# Tuning a nanobody against a 2'-5' RNA ligase family protein

The starting design was a 113-residue nanobody directed at a 2'-5' RNA ligase family protein from Nocardioidaceae. All structures and effects on binding described here are computed estimates, and none was measured.

Target sequence: MPHSLVMIPVPELDGVVGTALRRRSPGLVPADPGVPAHITLLGPFMSMDSLTEGVLDELGAFFADVTPFTFTLTGVHQFPGGGIYLAPEPAQPFRRLTLALFDRFPEHPPYGGAFDDVVPHLSLPLPDGGNDWSLPADLGVRLPLRVHAREASLYWSEEGASRTLATFPFGTTAA

Starting nanobody: DVQLVESGGGLVQPGGSLRLSCAASESIIRLNDMAWYRQGPGEQRELVAVIGTDDSTLYADSVKGRFTISRDNAKNMVYLLMSNLRPEDTAVYYCNRVFKKPWGQGTQVTVSS

A model of the two together, with the target as the first chain:
Amino acid sequence: MPHSLVMIPVPELDGVVGTALRRRSPGLVPADPGVPAHITLLGPFMSMDSLTEGVLDELGAFFADVTPFTFTLTGVHQFPGGGIYLAPEPAQPFRRLTLALFDRFPEHPPYGGAFDDVVPHLSLPLPDGGNDWSLPADLGVRLPLRVHAREASLYWSEEGASRTLATFPFGTTAA
Amino acid sequence: DVQLVESGGGLVQPGGSLRLSCAASESIIRLNDMAWYRQGPGEQRELVAVIGTDDSTLYADSVKGRFTISRDNAKNMVYLLMSNLRPEDTAVYYCNRVFKKPWGQGTQVTVSS
């Protein structure tokens, strides 16, 4: 189902995620935009019919009050269902943002409203061989990766038409 | 400094068709994802359709299959072809870059029997 999501982009890993996606789905057109590397804050979010000017203004104001922060991606993890991901350290800034967004948009709970199930992560769309997977070489040489989070994005996810709809810079205290 | 001029609205019967036009500068039309929005009586302005710089398109569920967004870079125009119009489509329609200000004056579409 097409949907929007609120995310923190991690463009440093767009190439890695794109390479992994092409290996998983080798029949795709080479210019397939795919979902860029990111950490989801709230998703699924609103349908297009629900994305109004007021919603975008509210997101802009929300993120203008967020102070930029740094996190590190150090190792690869696996969910019980087999999905492979990188976990940000510290995780607390992401959890805090997810909970605050849910407070502002209660019709869009993360994971059905189970806050203790919020696990911030960057998904790697690697081939799913159950417990058989290998770390791509180009990912291993990049880790540990220090990332400075300075903005969030509203992203539209739809096969063949996925795109960033808006970006929301974080605030600066010294501005 | 951004000027957006919407035109092509009017009064139409249910089931009818209209084509809306949006004129803006080449730098606006070519370099941005462009969108149509609508604002019904007492409602907020909502996104209807998007056309990306790569000419990919997105539509709100309420208009999928009935509306077509397109771009003509040679004429610096964006269009919205609306077919099988319903009373619920009555609104002022605006074009813009995706979720940017300022807005044009819009063009009124009224669908009534």

Residues are numbered sequentially along each chain, not by an antibody scheme.

The nanobody sat across two patches of the target. Its framework met a stretch of helix and loop: L47 and A60 rested on target M48, R45 formed a salt bridge with target E53, and D61 and S62 hydrogen-bonded to target D49. Its CDR1 and CDR2 loops faced strands and a loop around target R163, which engaged binder D33, D54 and S56. In CDR3, V98 and F99 touched target L165 and L56, respectively.

Each variant added one mutation to the current lead, meaning the best design up to that point.

## 1. D54N

With D54N applied to CDR2, predicted binding went down. The aspartate had formed a salt bridge with target R163, whereas the similarly sized but neutral asparagine held no stable contact. Binder V50 gained a contact with R163, but this apparently could not replace the charge pair. D54 stayed.

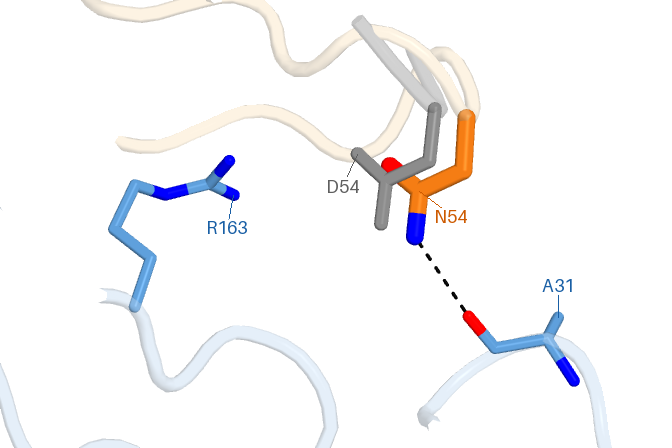
D54N is shown near target A31 and R163, with the old side chain gray, the new one orange and target residues blue. These views use one predicted model apiece and draw its polar contacts as dashes; the text follows the consensus of the predictions, so the two can differ.

## 2. S56Q

In the computational screen, S56Q in CDR2 was predicted to strengthen binding. Serine had hydrogen-bonded to target R163, while glutamine bonded to the backbone of target G160. Its longer polar side chain probably helped by reaching this loop. The variant became the current lead.

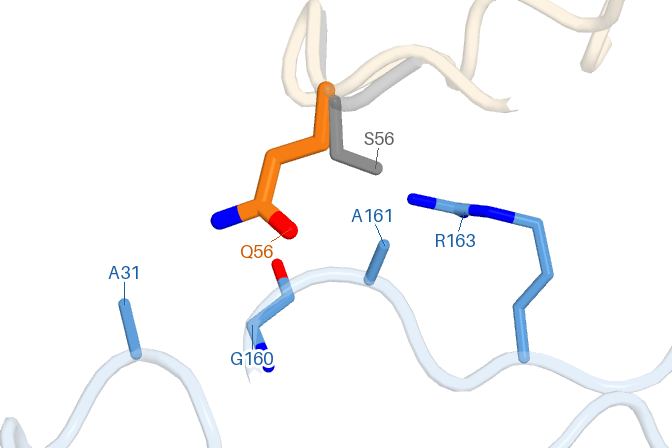
S56Q is shown with target A31, G160, A161 and R163.

## 3. D54E

The predicted effect of D54E was unfavorable. Glutamate kept the negative charge, yet lost the salt bridge to target R163 and found no lasting replacement. Taken with D54N, this suggested that the position needed both the charge and the short reach of aspartate, which was retained.

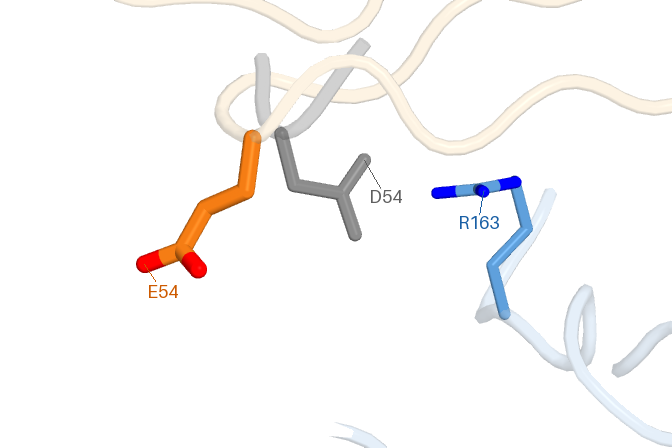
D54E is shown beside target R163.

## 4. Y59Q

Y59Q, in CDR2, gave a variant predicted to bind about as tightly as the current lead. Tyrosine and glutamine each only grazed target M48, so the ring seemed to contribute little. The mutation was not kept.

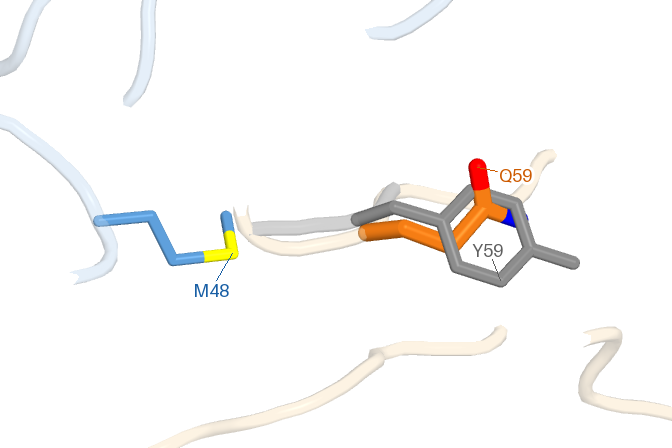
Y59Q is shown beside target M48.

## 5. L58N

When L58N was introduced into CDR2, modelled binding rose. Leucine had lain against target M48, W156, A161 and R163. Asparagine kept the W156 contact and made hydrogen bonds to E158, R163 and the backbone of A161. An amide can both donate and accept hydrogen bonds, which likely suited this partly polar site better than a hydrocarbon.

Nearby, binder V50 came against R163, and binder Q56 gained a contact with A161 and a hydrogen bond from its own backbone to R163. This variant became the current lead.

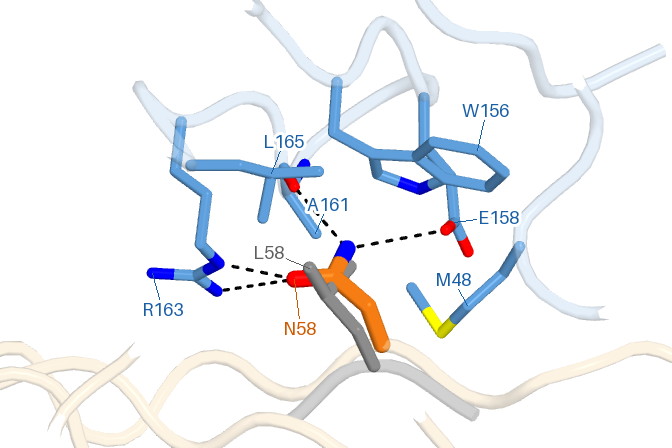
L58N is shown among target M48, W156, E158, A161, R163 and L165.

## 6. N58Q

The calculations indicated that N58Q would weaken binding greatly. Glutamine still touched target W156 and bonded to A161 and R163, but lost the hydrogen bond to E158. Elsewhere, binder K64 paired with E158 and Q56 bonded to target G160, while binder D61 lost its backbone bond to target D49 and F99 left target L51. One extra methylene may have been enough to shift the whole fit. N58 stayed.

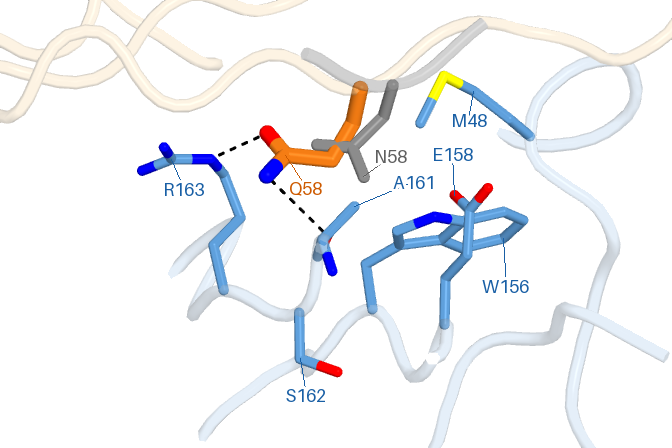
N58Q is shown among target M48, W156, E158, A161, S162 and R163.

## 7. F99L

The computed effect of F99L, in CDR3, was strongly unfavorable. Phenylalanine had nestled against target L51, L56 and L165. Leucine kept the last two and reached A166, but lost L51, and the backbone bond from binder D61 to target D49 also disappeared. The broad ring presumably filled this hydrophobic patch better, and it was retained.

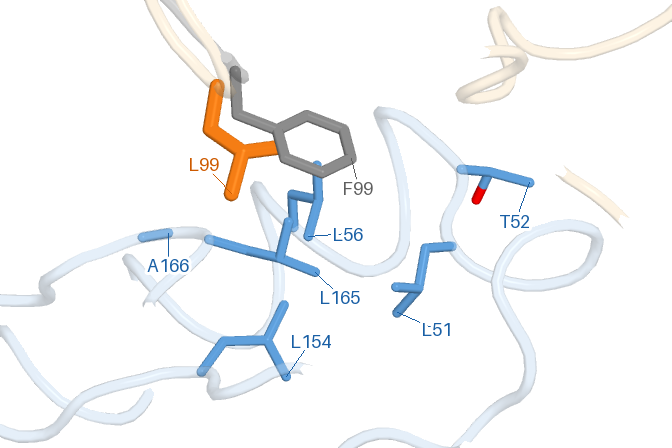
F99L is shown with target L51, T52, L56, L154, L165 and A166.

## 8. V98F

V98F, in CDR3, produced a predicted looser binder than the current lead. Valine had touched only target L165, whereas phenylalanine also reached L56 and A166. Its neighbor F99 traded target L51 and L165 for T52, binder Q56 lost target A161, and binder V50 and N58 picked up target M48. The second ring may have been too bulky to fit without disturbing the interface. The mutation was dropped.

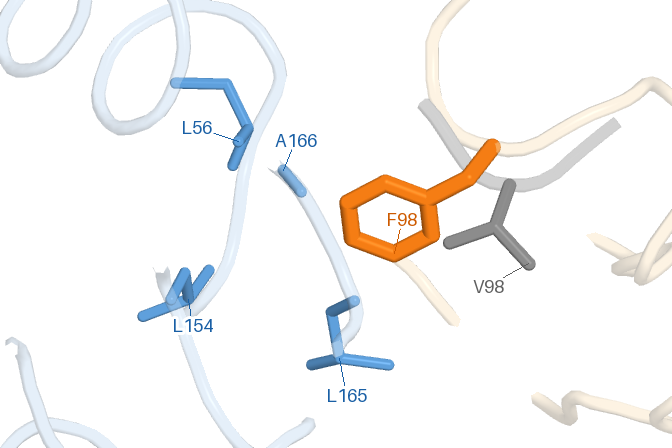
V98F is shown with target L56, L154, L165 and A166.

## 9. N58T

With N58T in place, predicted binding fell sharply. Threonine touched target M48 and W156 and kept the bond to the A161 backbone, but lost those to E158 and R163. Binder Q56 also slipped off A161. A single hydroxyl on a short, branched side chain probably could not serve all three of the amide's partners, and N58 remained.

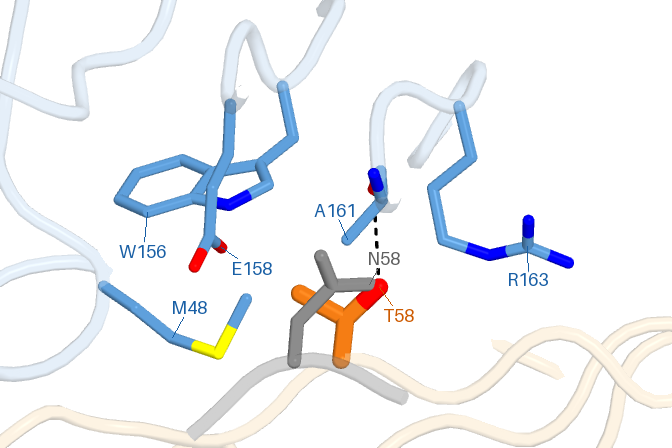
N58T is shown among target M48, W156, E158, A161 and R163.

## 10. V98L

Screening predicted that V98L would strengthen binding. Like valine, leucine touched only target L165. Binder R45 gained packing against target E53, while F99 lost L51 and L165, as it had with V98F. These contacts did not clearly explain the gain, though leucine may have fitted L165 more snugly without the bulk of a ring. The variant became the current lead.

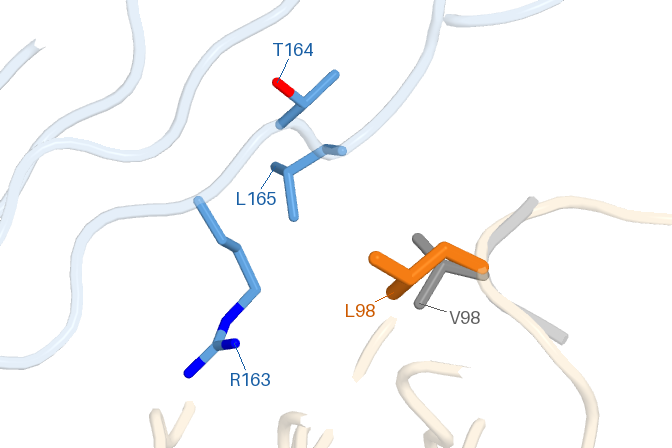
V98L is shown with target R163, T164 and L165.

## 11. Y59F

Y59F had essentially no effect on predicted binding. With or without its hydroxyl, the ring only brushed target M48, consistent with a position at the margin of the interface. Y59 was left in place.

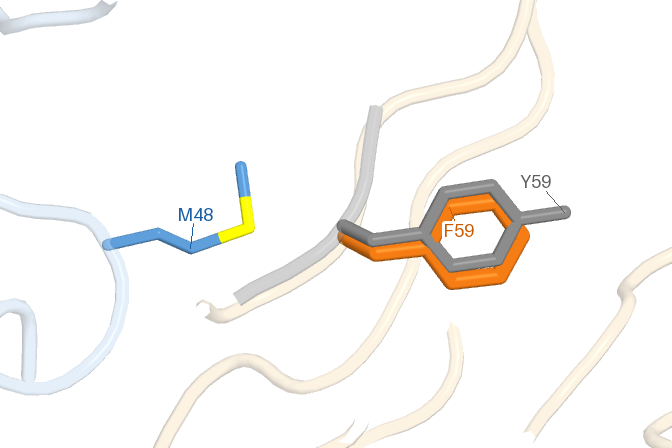
Y59F is shown beside target M48.

## 12. L31G

L31G, in CDR1, yielded a variant expected to bind about as well as the current lead. Neither leucine nor glycine made a persistent target contact, which probably explained why removing the side chain mattered so little. The mutation was not adopted.

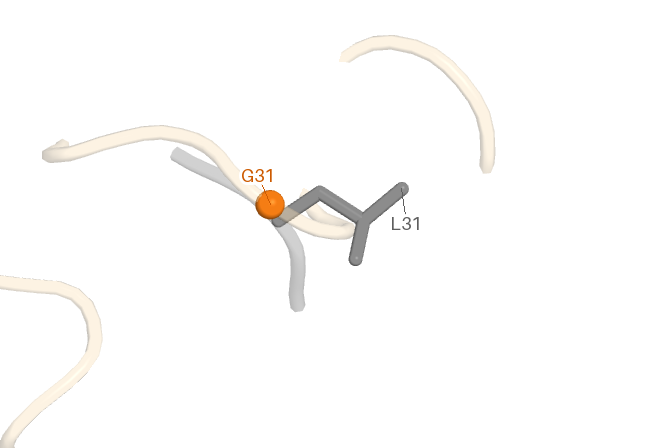
L31G is shown with no target residue close enough to draw.

## 13. F99Y

Once F99Y was applied, predicted binding dropped steeply. Phenylalanine had rested on target L56, but the tyrosine variant could not be placed reliably, so its contacts were unknown. A hydroxyl among leucine side chains would plausibly be costly, lacking room or a hydrogen-bond partner. F99 stayed.

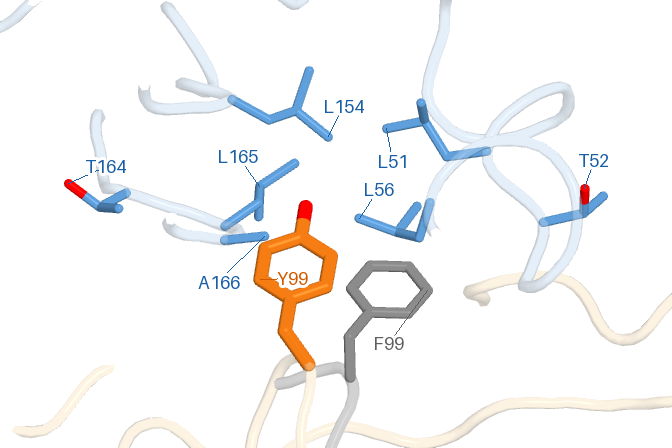
F99Y, laid onto the earlier design's pose, is shown with target L51, T52, L56, L154, T164, L165 and A166.

## 14. Q56Y

Q56Y was computed to weaken binding severely. Glutamine had lain against target A161, with its backbone bonded to R163. The tyrosine variant had no dependable binding arrangement, so any explanation was tentative, but a large, rigid ring may have crowded the target loop. Q56 was kept.

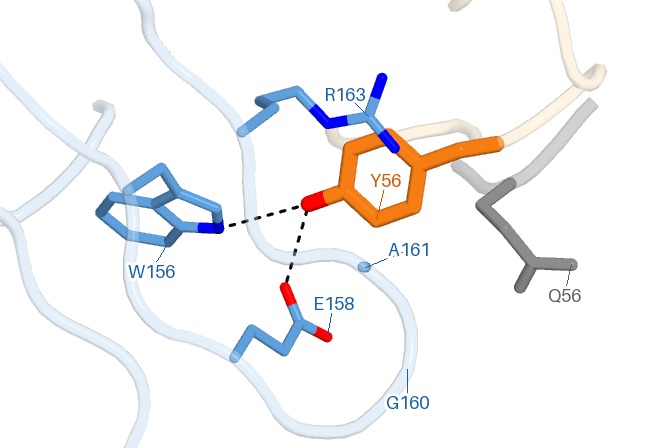
Q56Y is shown with target W156, E158, G160, A161 and R163.

## 15. N58K

The modelled effect of N58K was highly unfavorable. Asparagine had bonded to target E158, A161 and R163, while the lysine variant settled into no trustworthy position. Lysine might have been expected to pair with E158, but its length and its positive charge near R163 probably counted against it. N58 was retained.

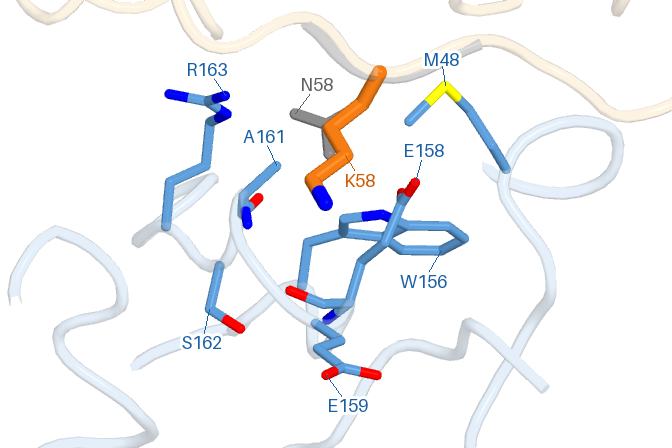
N58K, laid onto the earlier design's pose, is shown with target M48, W156, E158, E159, A161, S162 and R163.

## The final design

The best design was variant 10, carrying S56Q, L58N and V98L. It was predicted to bind far better than the start, with a confidently modelled interface.

Final nanobody: DVQLVESGGGLVQPGGSLRLSCAASESIIRLNDMAWYRQGPGEQRELVAVIGTDDQTNYADSVKGRFTISRDNAKNMVYLLMSNLRPEDTAVYYCNRLFKKPWGQGTQVTVSS

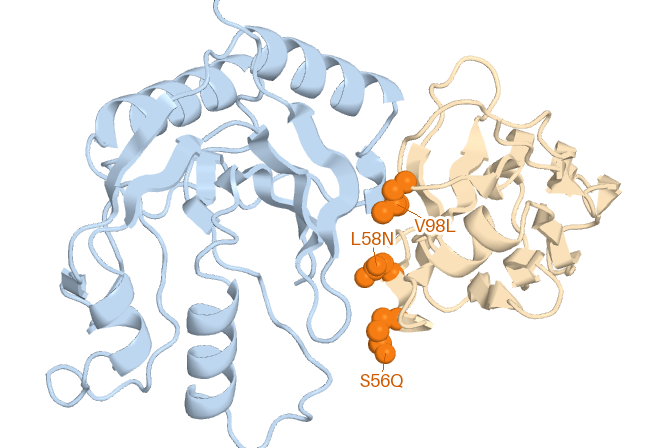
The final complex is shown with the target pale blue, the binder pale orange and the side chains that differ from the start as orange spheres.

## What this target wants from a binder

Around target E158, A161 and R163, the predictions favored precisely sized polar side chains. Asparagine at binder position 58 beat leucine, glutamine, threonine and lysine, and was the only one seen to hydrogen-bond to all three partners. Position 56 did best with a flexible glutamine and poorly with tyrosine. Position 54 preferred aspartate to its close relatives, although its salt bridge was not among the final design's contacts.

At the hydrophobic patch around target L56 and L165, the predictions favored phenylalanine at binder position 99, without a hydroxyl, and leucine at 98, where a ring was best avoided.

Binder positions 31 and 59 appeared tolerant but offered no gain. Binder D33 paired with target R163, and framework residues Q44, R45, L47, A60, D61, S62 and W103 held the target from M48 to G54 in both the starting and final models. These positions were never mutated, so their preferences remained untested.